Point mutations in a minibinder against an Mth938-like domain-containing protein

The target was an Mth938-like domain-containing protein from Actinomycetota: MARLGDYRFGRLTVDGTEHTRDLIVLPDRVVSDWWRREGHSLALEDLEEVLDALPERLILGVGAHGRLRPDPAVIAALERRGVTIECLPTDAAVRRYGELDERRTAAALHLTC

The starting design was a 94-residue minibinder: NRFEELYEETKRDGKSKEDIDFARGLIELNEGGFNPEKYKEVAELAAKVDPDIGRSILNVSEEAESMSPEKRRRYLAYRLEDIHDYFASKVRNQ

Structure prediction before any mutation:
């Protein structure tokens, strides 16, 4: 069974549960109600809760139109931790996540634009 | 502003009545304070254009009800911009 499914604008199913807010999927838990200080920017503070729990790969779903952009500080922090980041439109991010080992992959997903 | 520009664009380009009505509804949401009944009305207009947009507007309204006024204002602002951008892309690519 795929862990992520049924992505449409503004919604995603994770482990059989529908989510309508941005979220972070970790190997061992889901951080629901993931809120960023600025809606279309990813700052390092927005990841503080999960940084030490990130596996080797982070898929960033940047929204249907690619509006979410990670700050340079985020890129630098991930590089220092040996975490590979892939930024994709969110429908592609969900598919990409399904191609990878979920025990070694996290997804941070912006569900709208 | 962008919402008014999209409304005038949909009228100028002869888009459907449903597109024009929804574009106007978006202006009303953007200019007004948070009013759940108004969000429900505009969501019904949106559903005639795209059911996902209609559903998104209802979800935004439902989530906003539990927020402090300051967080709600910021939340609604960026969520309405996302909805605007998604709708604008669909009508401009028709």
């Amino acid at each position: 069974m795929a862990r992520l499914g049924d992505y449409r604008f503004g919604r995603l199913t994770v482990d059989g549960t529908e989510h309508t807010r941005d979220l972070i999927v970790l190997p061992d838990r889901v951080v629901s109600d993931w809120w960023r200080r600025e809606g279309h920017s990813l700052a390092l503070e927005d990841l503080e809760e999960v940084l030490d729990a990130l596996p080797e790969r982070l898929i960033l779903g940047v929204g249907a139109h690619g509006r979410l952009r990670p700050d340079p500080a985020v890129i630098a922090a991930l590089e220092r931790r040996g975490v590979t980041i892939e930024c994709l439109p969110t429908d592609a991010a969900v598919r990409r996540y399904g191609e990878l080992d979920e025990r070694r992959t996290a997804a941070a997903l912006h569900l709208t634009c | 502003n962008r919402f008014e520009e999209l409304y005038e664009e949909t009228k100028r380009d002869g888009k459907s009545k449903e597109d024009i009505d929804f574009a106007r509804g978006l202006i009303e949401l953007n200019e007004g304070g948070f009013n759940p009944e108004k969000y429900k009305e505009v969501a019904e207009l949106a559903a005639k254009v795209d059911p996902d947009i209609g559903r998104s507007i209802l979800n935004v309204s439902e989530e906003a009800e539990s927020m402090s006024p300051e967080k709600r204002r910021r939340y609604l602002a960026y969520r309405l911009e996302d909805i605007h951008d998604y709708f604008a892309s669909k009508v401009r690519n028709q």

The site consisted mostly of target loops, including Phe9, Thr20, Arg21, Trp35 through His40, Arg67, Thr112 and Cys113, with Arg8, Arg11 and His110 contributed by strands. The binder faced it mainly with helices 4 and 5. All structures and binding changes were computed, and none was confirmed by measurement. Each step mutated the parent sequence, meaning the best design so far, and mutations were carried forward only where stated.

The first step made R74L in helix 5, where Arg74 grazed target Trp35. Compared with the parent sequence, it produced looser predicted binding. The variant could not be placed reliably on the target, so its contacts offered no explanation.

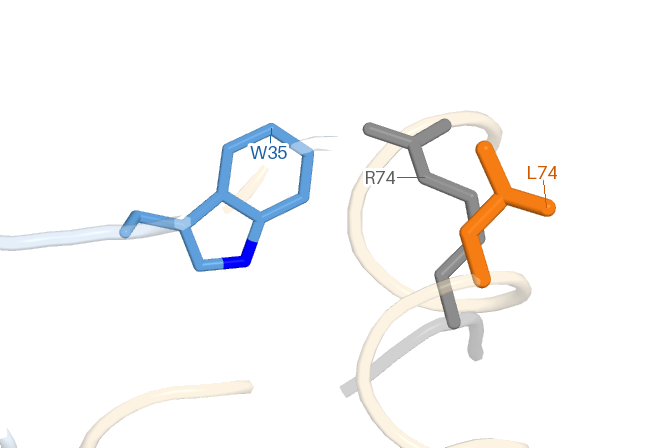
R74L is shown beside target Trp35, with the old side chain in gray, the new one in orange and the target in blue. These views use one predicted model apiece and draw its polar contacts as dashes; the discussion ignores those that don't recur across predictions.

Binder Arg79, also in helix 5, made only marginal contact with target Thr112. When R79K was modeled, the complex was stabilized, and the mutation was carried forward. Lys79 formed a hydrogen bond to Thr112, suggesting that the shorter side chain placed its charged tip better than arginine had.

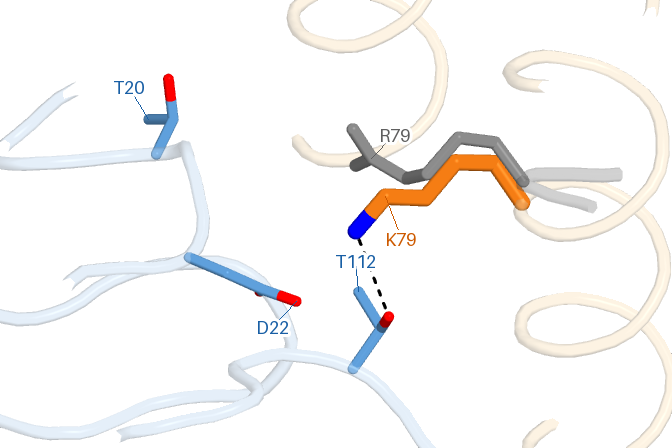
R79K is shown with target Thr20, Asp22 and Thr112.

Y75S removed a helix 5 ring that rested against target Trp35. With this mutation, affinity was predicted to decrease sharply. Ser75 made no lasting target contact, and the salt bridge from binder Glu63 to target Arg21 also disappeared. Serine was probably too small to fill the space left by the ring.

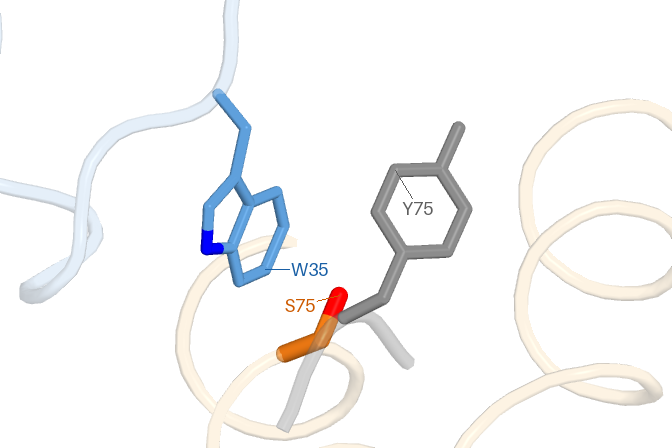
Y75S is shown with target Trp35.

D52E lengthened an acidic side chain in helix 4 that lay against target Arg8. The variant was predicted to bind worse. Glu52 kept that contact and added a salt bridge to target Arg11, so the contacts did not explain the decline.

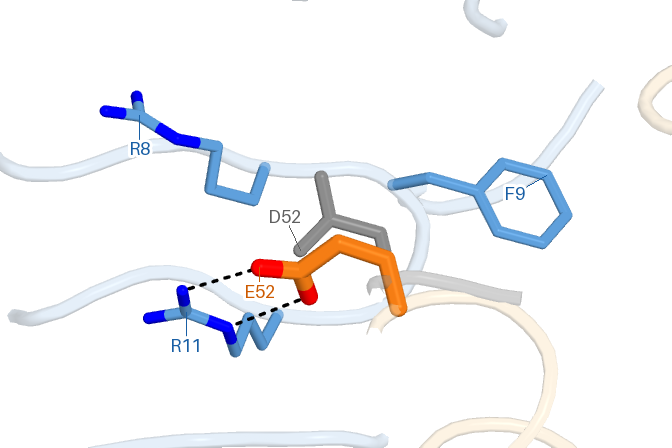
D52E is shown with target Arg8, Phe9 and Arg11.

The next step combined R12E, at a helix 1 position with no persistent target contact, and K79R, which replaced the lysine bonded to target Thr112. The pair produced looser predicted binding than the parent sequence. Glu12 stayed clear of the target, and Arg79 only brushed target Thr20 and Thr112, although binder Arg55 gained contact with target Arg11. Loss of the lysine hydrogen bond was the likely cause, given the earlier R79K result, but an effect of R12E could not be excluded.

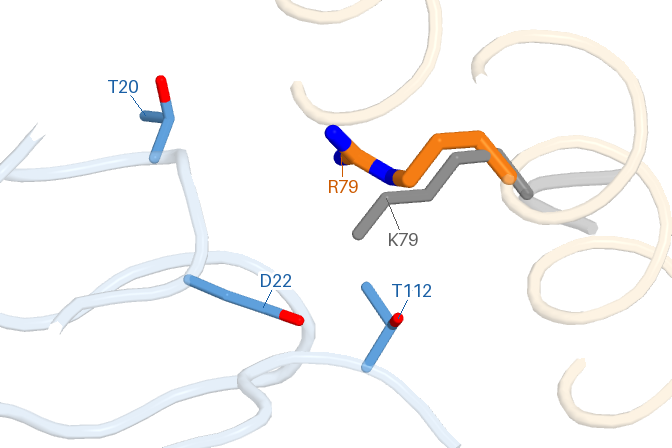
K79R is shown with target Thr20, Asp22 and Thr112.

E63Q neutralized the helix 4 glutamate paired with target Arg21, while K71Y replaced a helix 5 lysine lying against target Trp35. When both were modeled, the complex was strongly destabilized. Each new residue still touched the same partner, but the salt bridge was gone. Either the lost charge or the bulk of tyrosine could have been responsible.

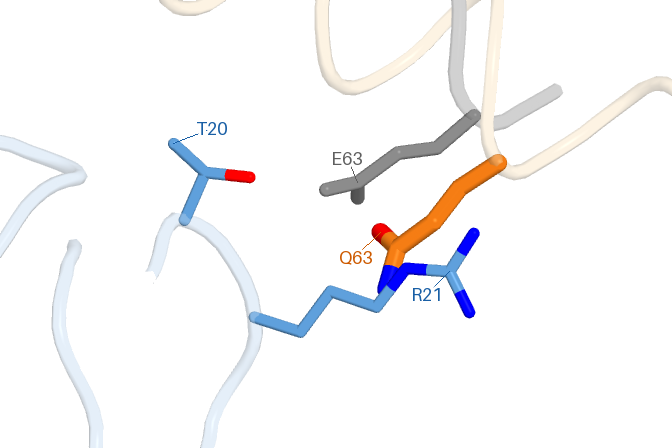
E63Q is shown with target Thr20 and Arg21.

D52E was then paired with K71M, altering the binder residues that touched target Arg8 and Trp35, respectively. With these mutations, affinity was expected to fall greatly. No dependable binding geometry emerged. D52E had been unfavorable alone, and the larger loss hinted that replacing Lys71 added to the cost.

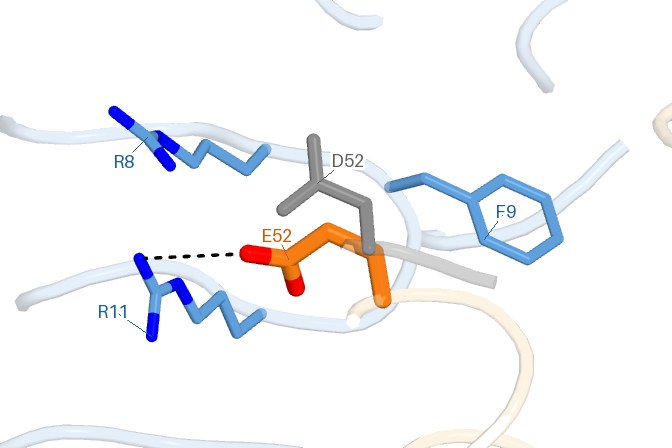
D52E is shown with target Arg8, Phe9 and Arg11.

I83R replaced a helix 5 isoleucine that sat against target Phe9. The variant was predicted to bind far worse. Its position on the target was uncertain, but a long, charged side chain was plausibly a poor substitute in this hydrophobic contact.

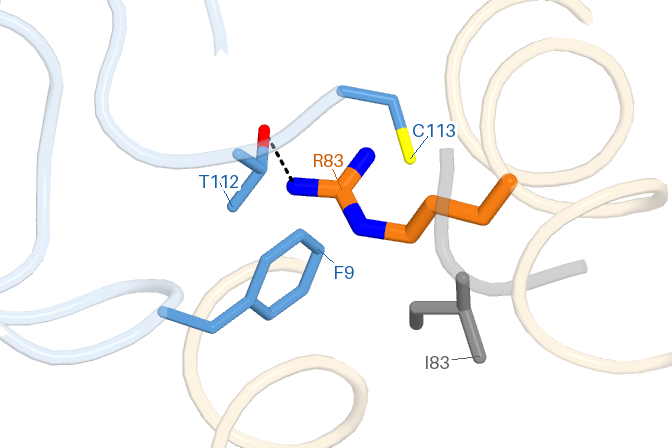
I83R is shown with target Phe9, Thr112 and Cys113.

D82N and I83V changed neighboring helix 5 residues. Asp82 hydrogen-bonded to target His40, His110, Thr112 and the backbone of Cys113, while Ile83 touched target Phe9. Relative to the parent sequence, the pair produced much looser predicted binding, with no well-defined docking arrangement. Asparagine removed the charge and valine shortened the hydrophobic side chain, and their effects could not be separated.

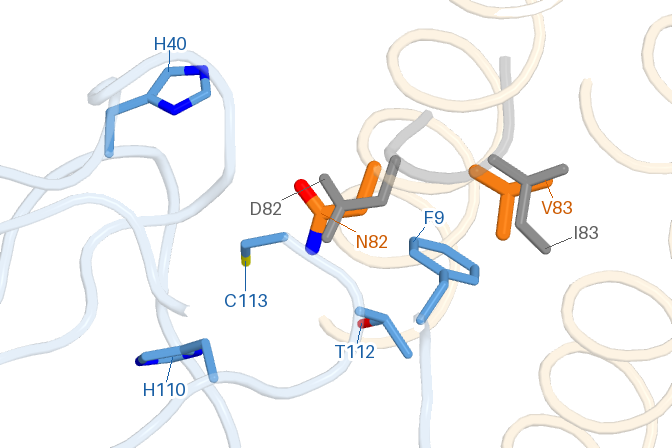
D82N and I83V are shown with target Phe9, His40, His110, Thr112 and Cys113.

D82I alone placed a hydrophobic residue at the center of the same polar network. When it was modeled, the complex was greatly destabilized. Ile82 touched target Phe9, Thr112 and Cys113 without any of the hydrogen bonds. The binder shifted, bringing its Tyr75 against target Glu38 and its Asp85 against target His65, and drawing its Asn59 away from target Thr20. The added packing apparently could not replace the bonds of the carboxylate.

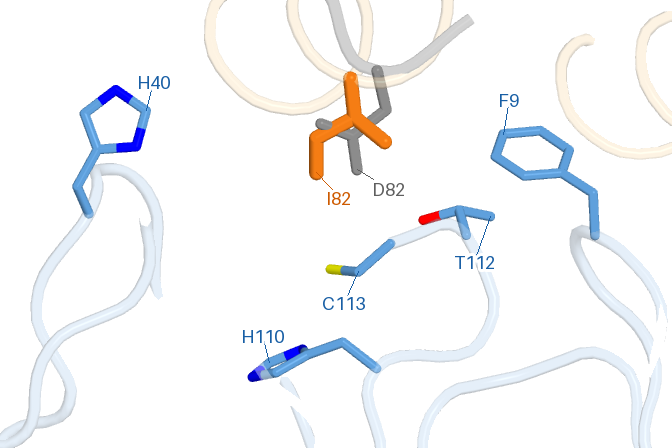
D82I is shown with target Phe9, His40, His110, Thr112 and Cys113.

N59D put a negative charge on the helix 4 residue that contacted target Thr20. With this mutation, predicted affinity stayed about level, and the parent sequence was retained. Asp59 kept that contact and formed a salt bridge with target Arg11, while binder Arg55 and Tyr86 gained contacts with target Arg11 and Cys113, respectively. Binder Glu63 lost its salt bridge to target Arg21, which may have offset these gains.

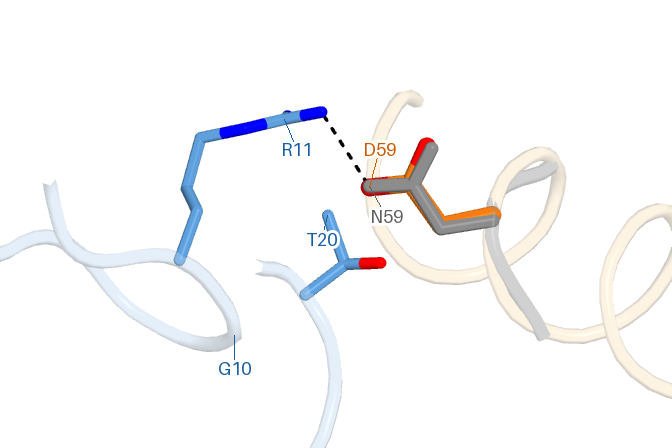
N59D is shown with target Gly10, Arg11 and Thr20.

S56T and E63G were made together in helix 4, where Ser56 touched target Phe9 and Glu63 paired with target Arg21. The variant was predicted to bind better and became the parent sequence. Thr56 both lay against Phe9 and hydrogen-bonded to its backbone, whereas Gly63 scarcely reached Arg21. The branched threonine may have held its hydroxyl in a better orientation, although this step alone did not isolate either mutation.

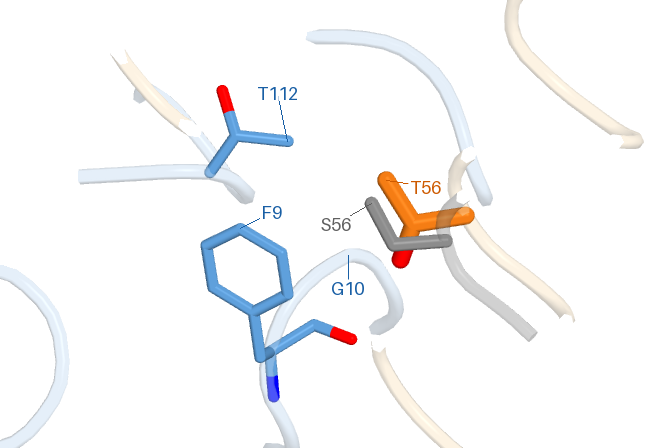
S56T is shown with target Phe9, Gly10 and Thr112.

T56N replaced that threonine at target Phe9, and R74E reversed a binder charge that lay close to target Arg37. Together they produced much looser predicted binding than the parent sequence. Asn56 touched Phe9 without the backbone hydrogen bond, and Glu74 found no stable partner. Binder Lys79 lost its bond to target Thr112 and binder Ile83 left Phe9, although binder Tyr78 gained a hydrogen bond to target Arg36. Any relief of charge repulsion seemed outweighed by these losses, which could not be assigned to one mutation.

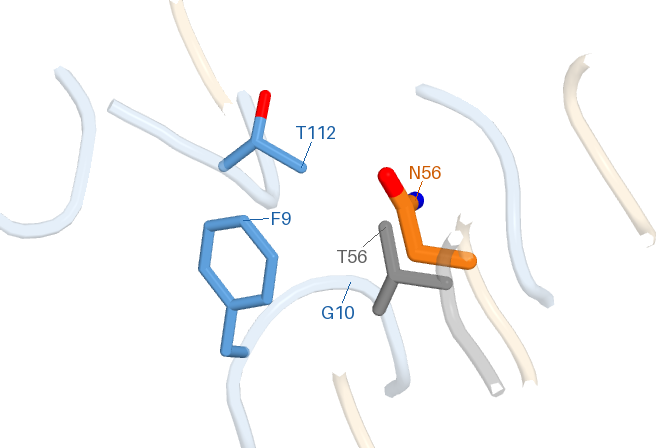
T56N is shown with target Phe9, Gly10 and Thr112.

N59L made the binder residue beside target Thr20 hydrophobic. When it was modeled, the complex was destabilized. Leu59 still met Thr20, but binder Thr56 lost its hydrogen bond to the backbone of target Phe9. Since aspartate had been tolerated, the position appeared to suit a small polar side chain.

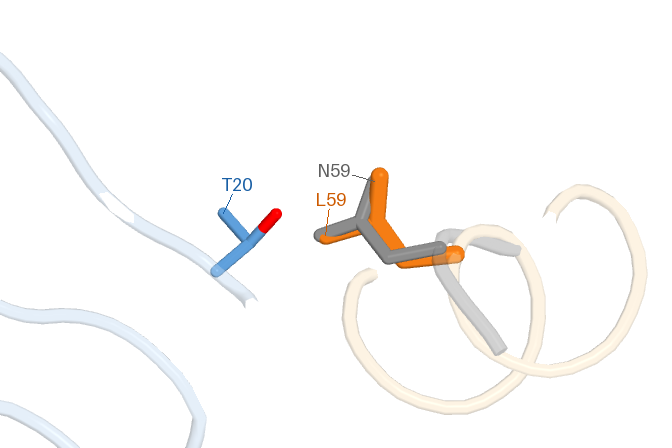
N59L is shown with target Thr20.

I53A trimmed a helix 4 residue that had no consistent contact with the target. With this mutation, affinity was expected to stay about the same, and the parent sequence was kept. Ala53 only skimmed target Phe9, consistent with a minor role at the interface.

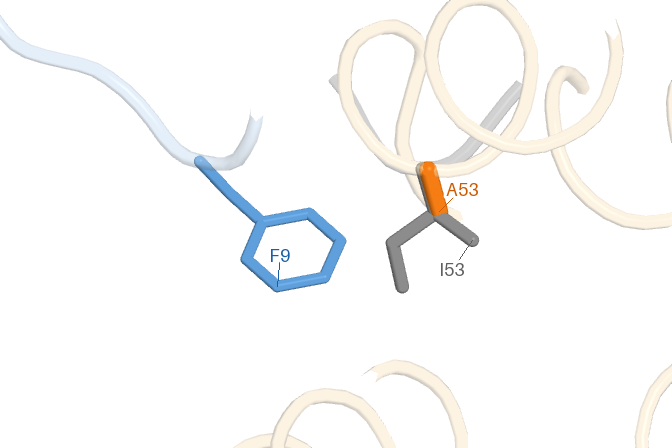
I53A is shown with target Phe9.

D82L was combined with I83V. In this parent sequence, Asp82 hydrogen-bonded to target Thr112 and Ile83 rested on target Phe9. The variant was predicted to bind far worse. Leu82 touched target Thr112 and Cys113 without a hydrogen bond, while Val83 still reached Phe9. The bond to the Phe9 backbone passed from binder Thr56 to binder Arg55. As with D82I, loss of the carboxylate was a likely cause, though valine may have contributed.

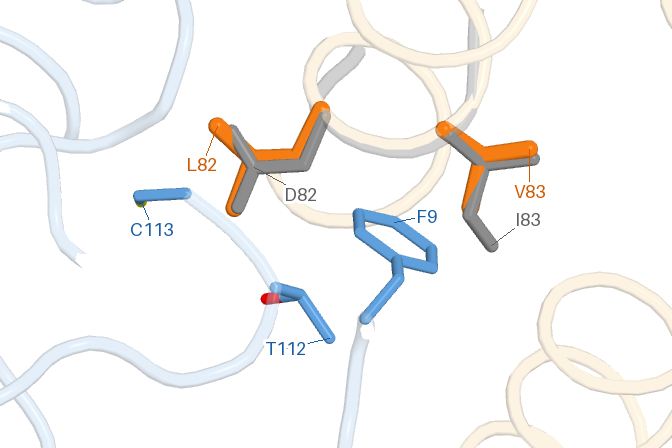
D82L and I83V are shown with target Phe9, Thr112 and Cys113.

T56I and D82S replaced the binder side chains that hydrogen-bonded to the target at the Phe9 backbone and Thr112, respectively. Against the parent sequence, they produced much looser predicted binding. The modeled complex was too uncertain for contacts to be assigned. Isoleucine lacked the hydroxyl and serine lacked the charge and reach of aspartate, so either could have mattered.

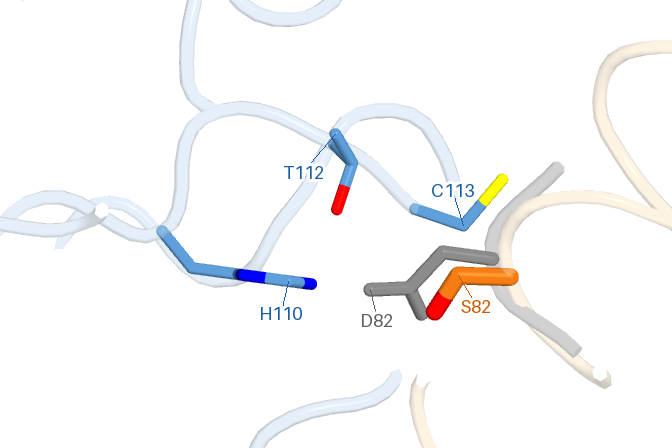
D82S is shown with target His110, Thr112 and Cys113.

Y75F removed only the hydroxyl from the binder ring beside target Trp35. When it was modeled, the complex was essentially unaffected, and tyrosine was retained. Phe75 held no steady contact with the target. Serine had also lost this contact but fared far worse, suggesting that aromatic bulk mattered in some way the contacts did not capture.

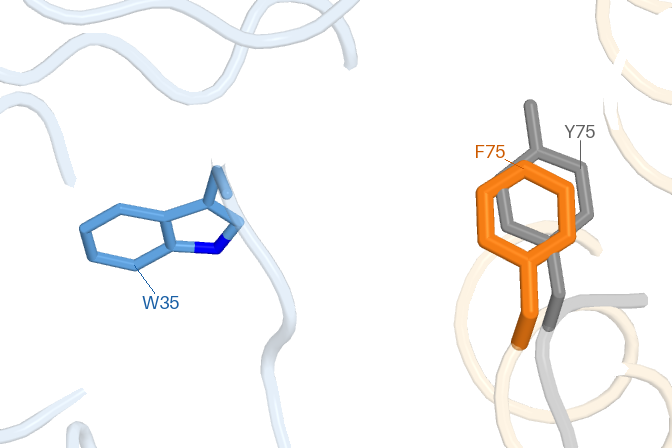
Y75F is shown with target Trp35.

G63E returned glutamate to helix 4, where glycine made little contact with target Arg21. The variant was predicted to bind better and was carried forward. Glu63 lay against Arg21 without a salt bridge, so the gain probably came from restored packing, perhaps helped by a more stable helix. The variant differed from the earlier R79K parent sequence only by S56T, which identified threonine as the beneficial half of the S56T and E63G pair.

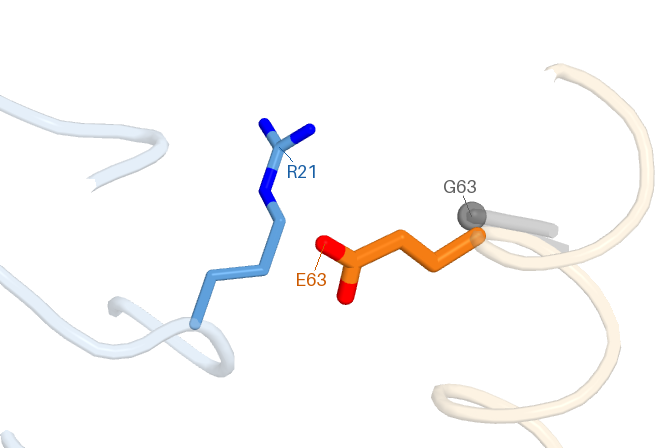
G63E is shown with target Arg21.

This variant, carrying S56T and R79K, was the best overall and was predicted to bind far better than the starting design, with a confidently modeled interface: NRFEELYEETKRDGKSKEDIDFARGLIELNEGGFNPEKYKEVAELAAKVDPDIGRTILNVSEEAESMSPEKRRRYLAYKLEDIHDYFASKVRNQ

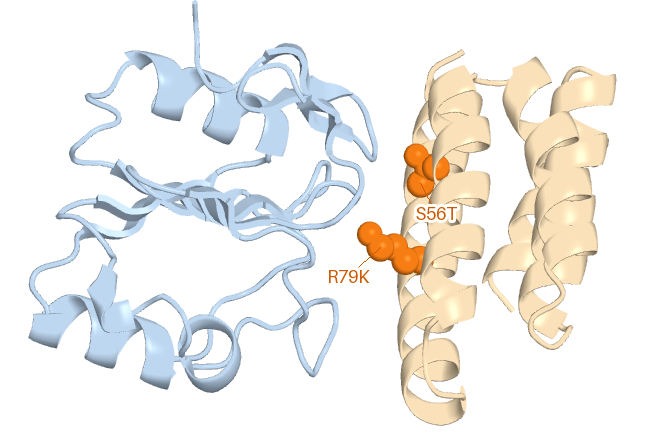
The final complex is shown with the target in pale blue, the binder in pale orange and the side chains that differ from the start as orange spheres.

Overall, the predictions favored a binder anchored by Asp82, which in the final model hydrogen-bonded to target His40, His110, Thr112 and the Cys113 backbone. Every variant lacking this aspartate fared far worse. They also favored lysine over arginine at binder position 79, bonding to target Thr112, and threonine over serine at position 56, bonding to the backbone of target Phe9. Binder Ile83 and Tyr86 supplied hydrophobic contact with Phe9, binder Tyr78 lay against target Gly39 and His40, and binder Glu81, Asp82 and Asp85 formed salt bridges with target Arg67.

Around this core, the predictions favored a binder with aspartate at position 52, a small polar residue at 59, glutamate at 63 facing target Arg21, and an aromatic ring at 75 near target Trp35. Binder Lys71 and Arg74 were best left in place, although Lys71 was changed only alongside other mutations. The choices to avoid were a hydrophobic residue at 82, arginine at 83, serine at 75, leucine at 59 or 74, glycine at 63 and glutamate at 52. An added salt bridge to target Arg11 was not in itself enough to improve predicted binding.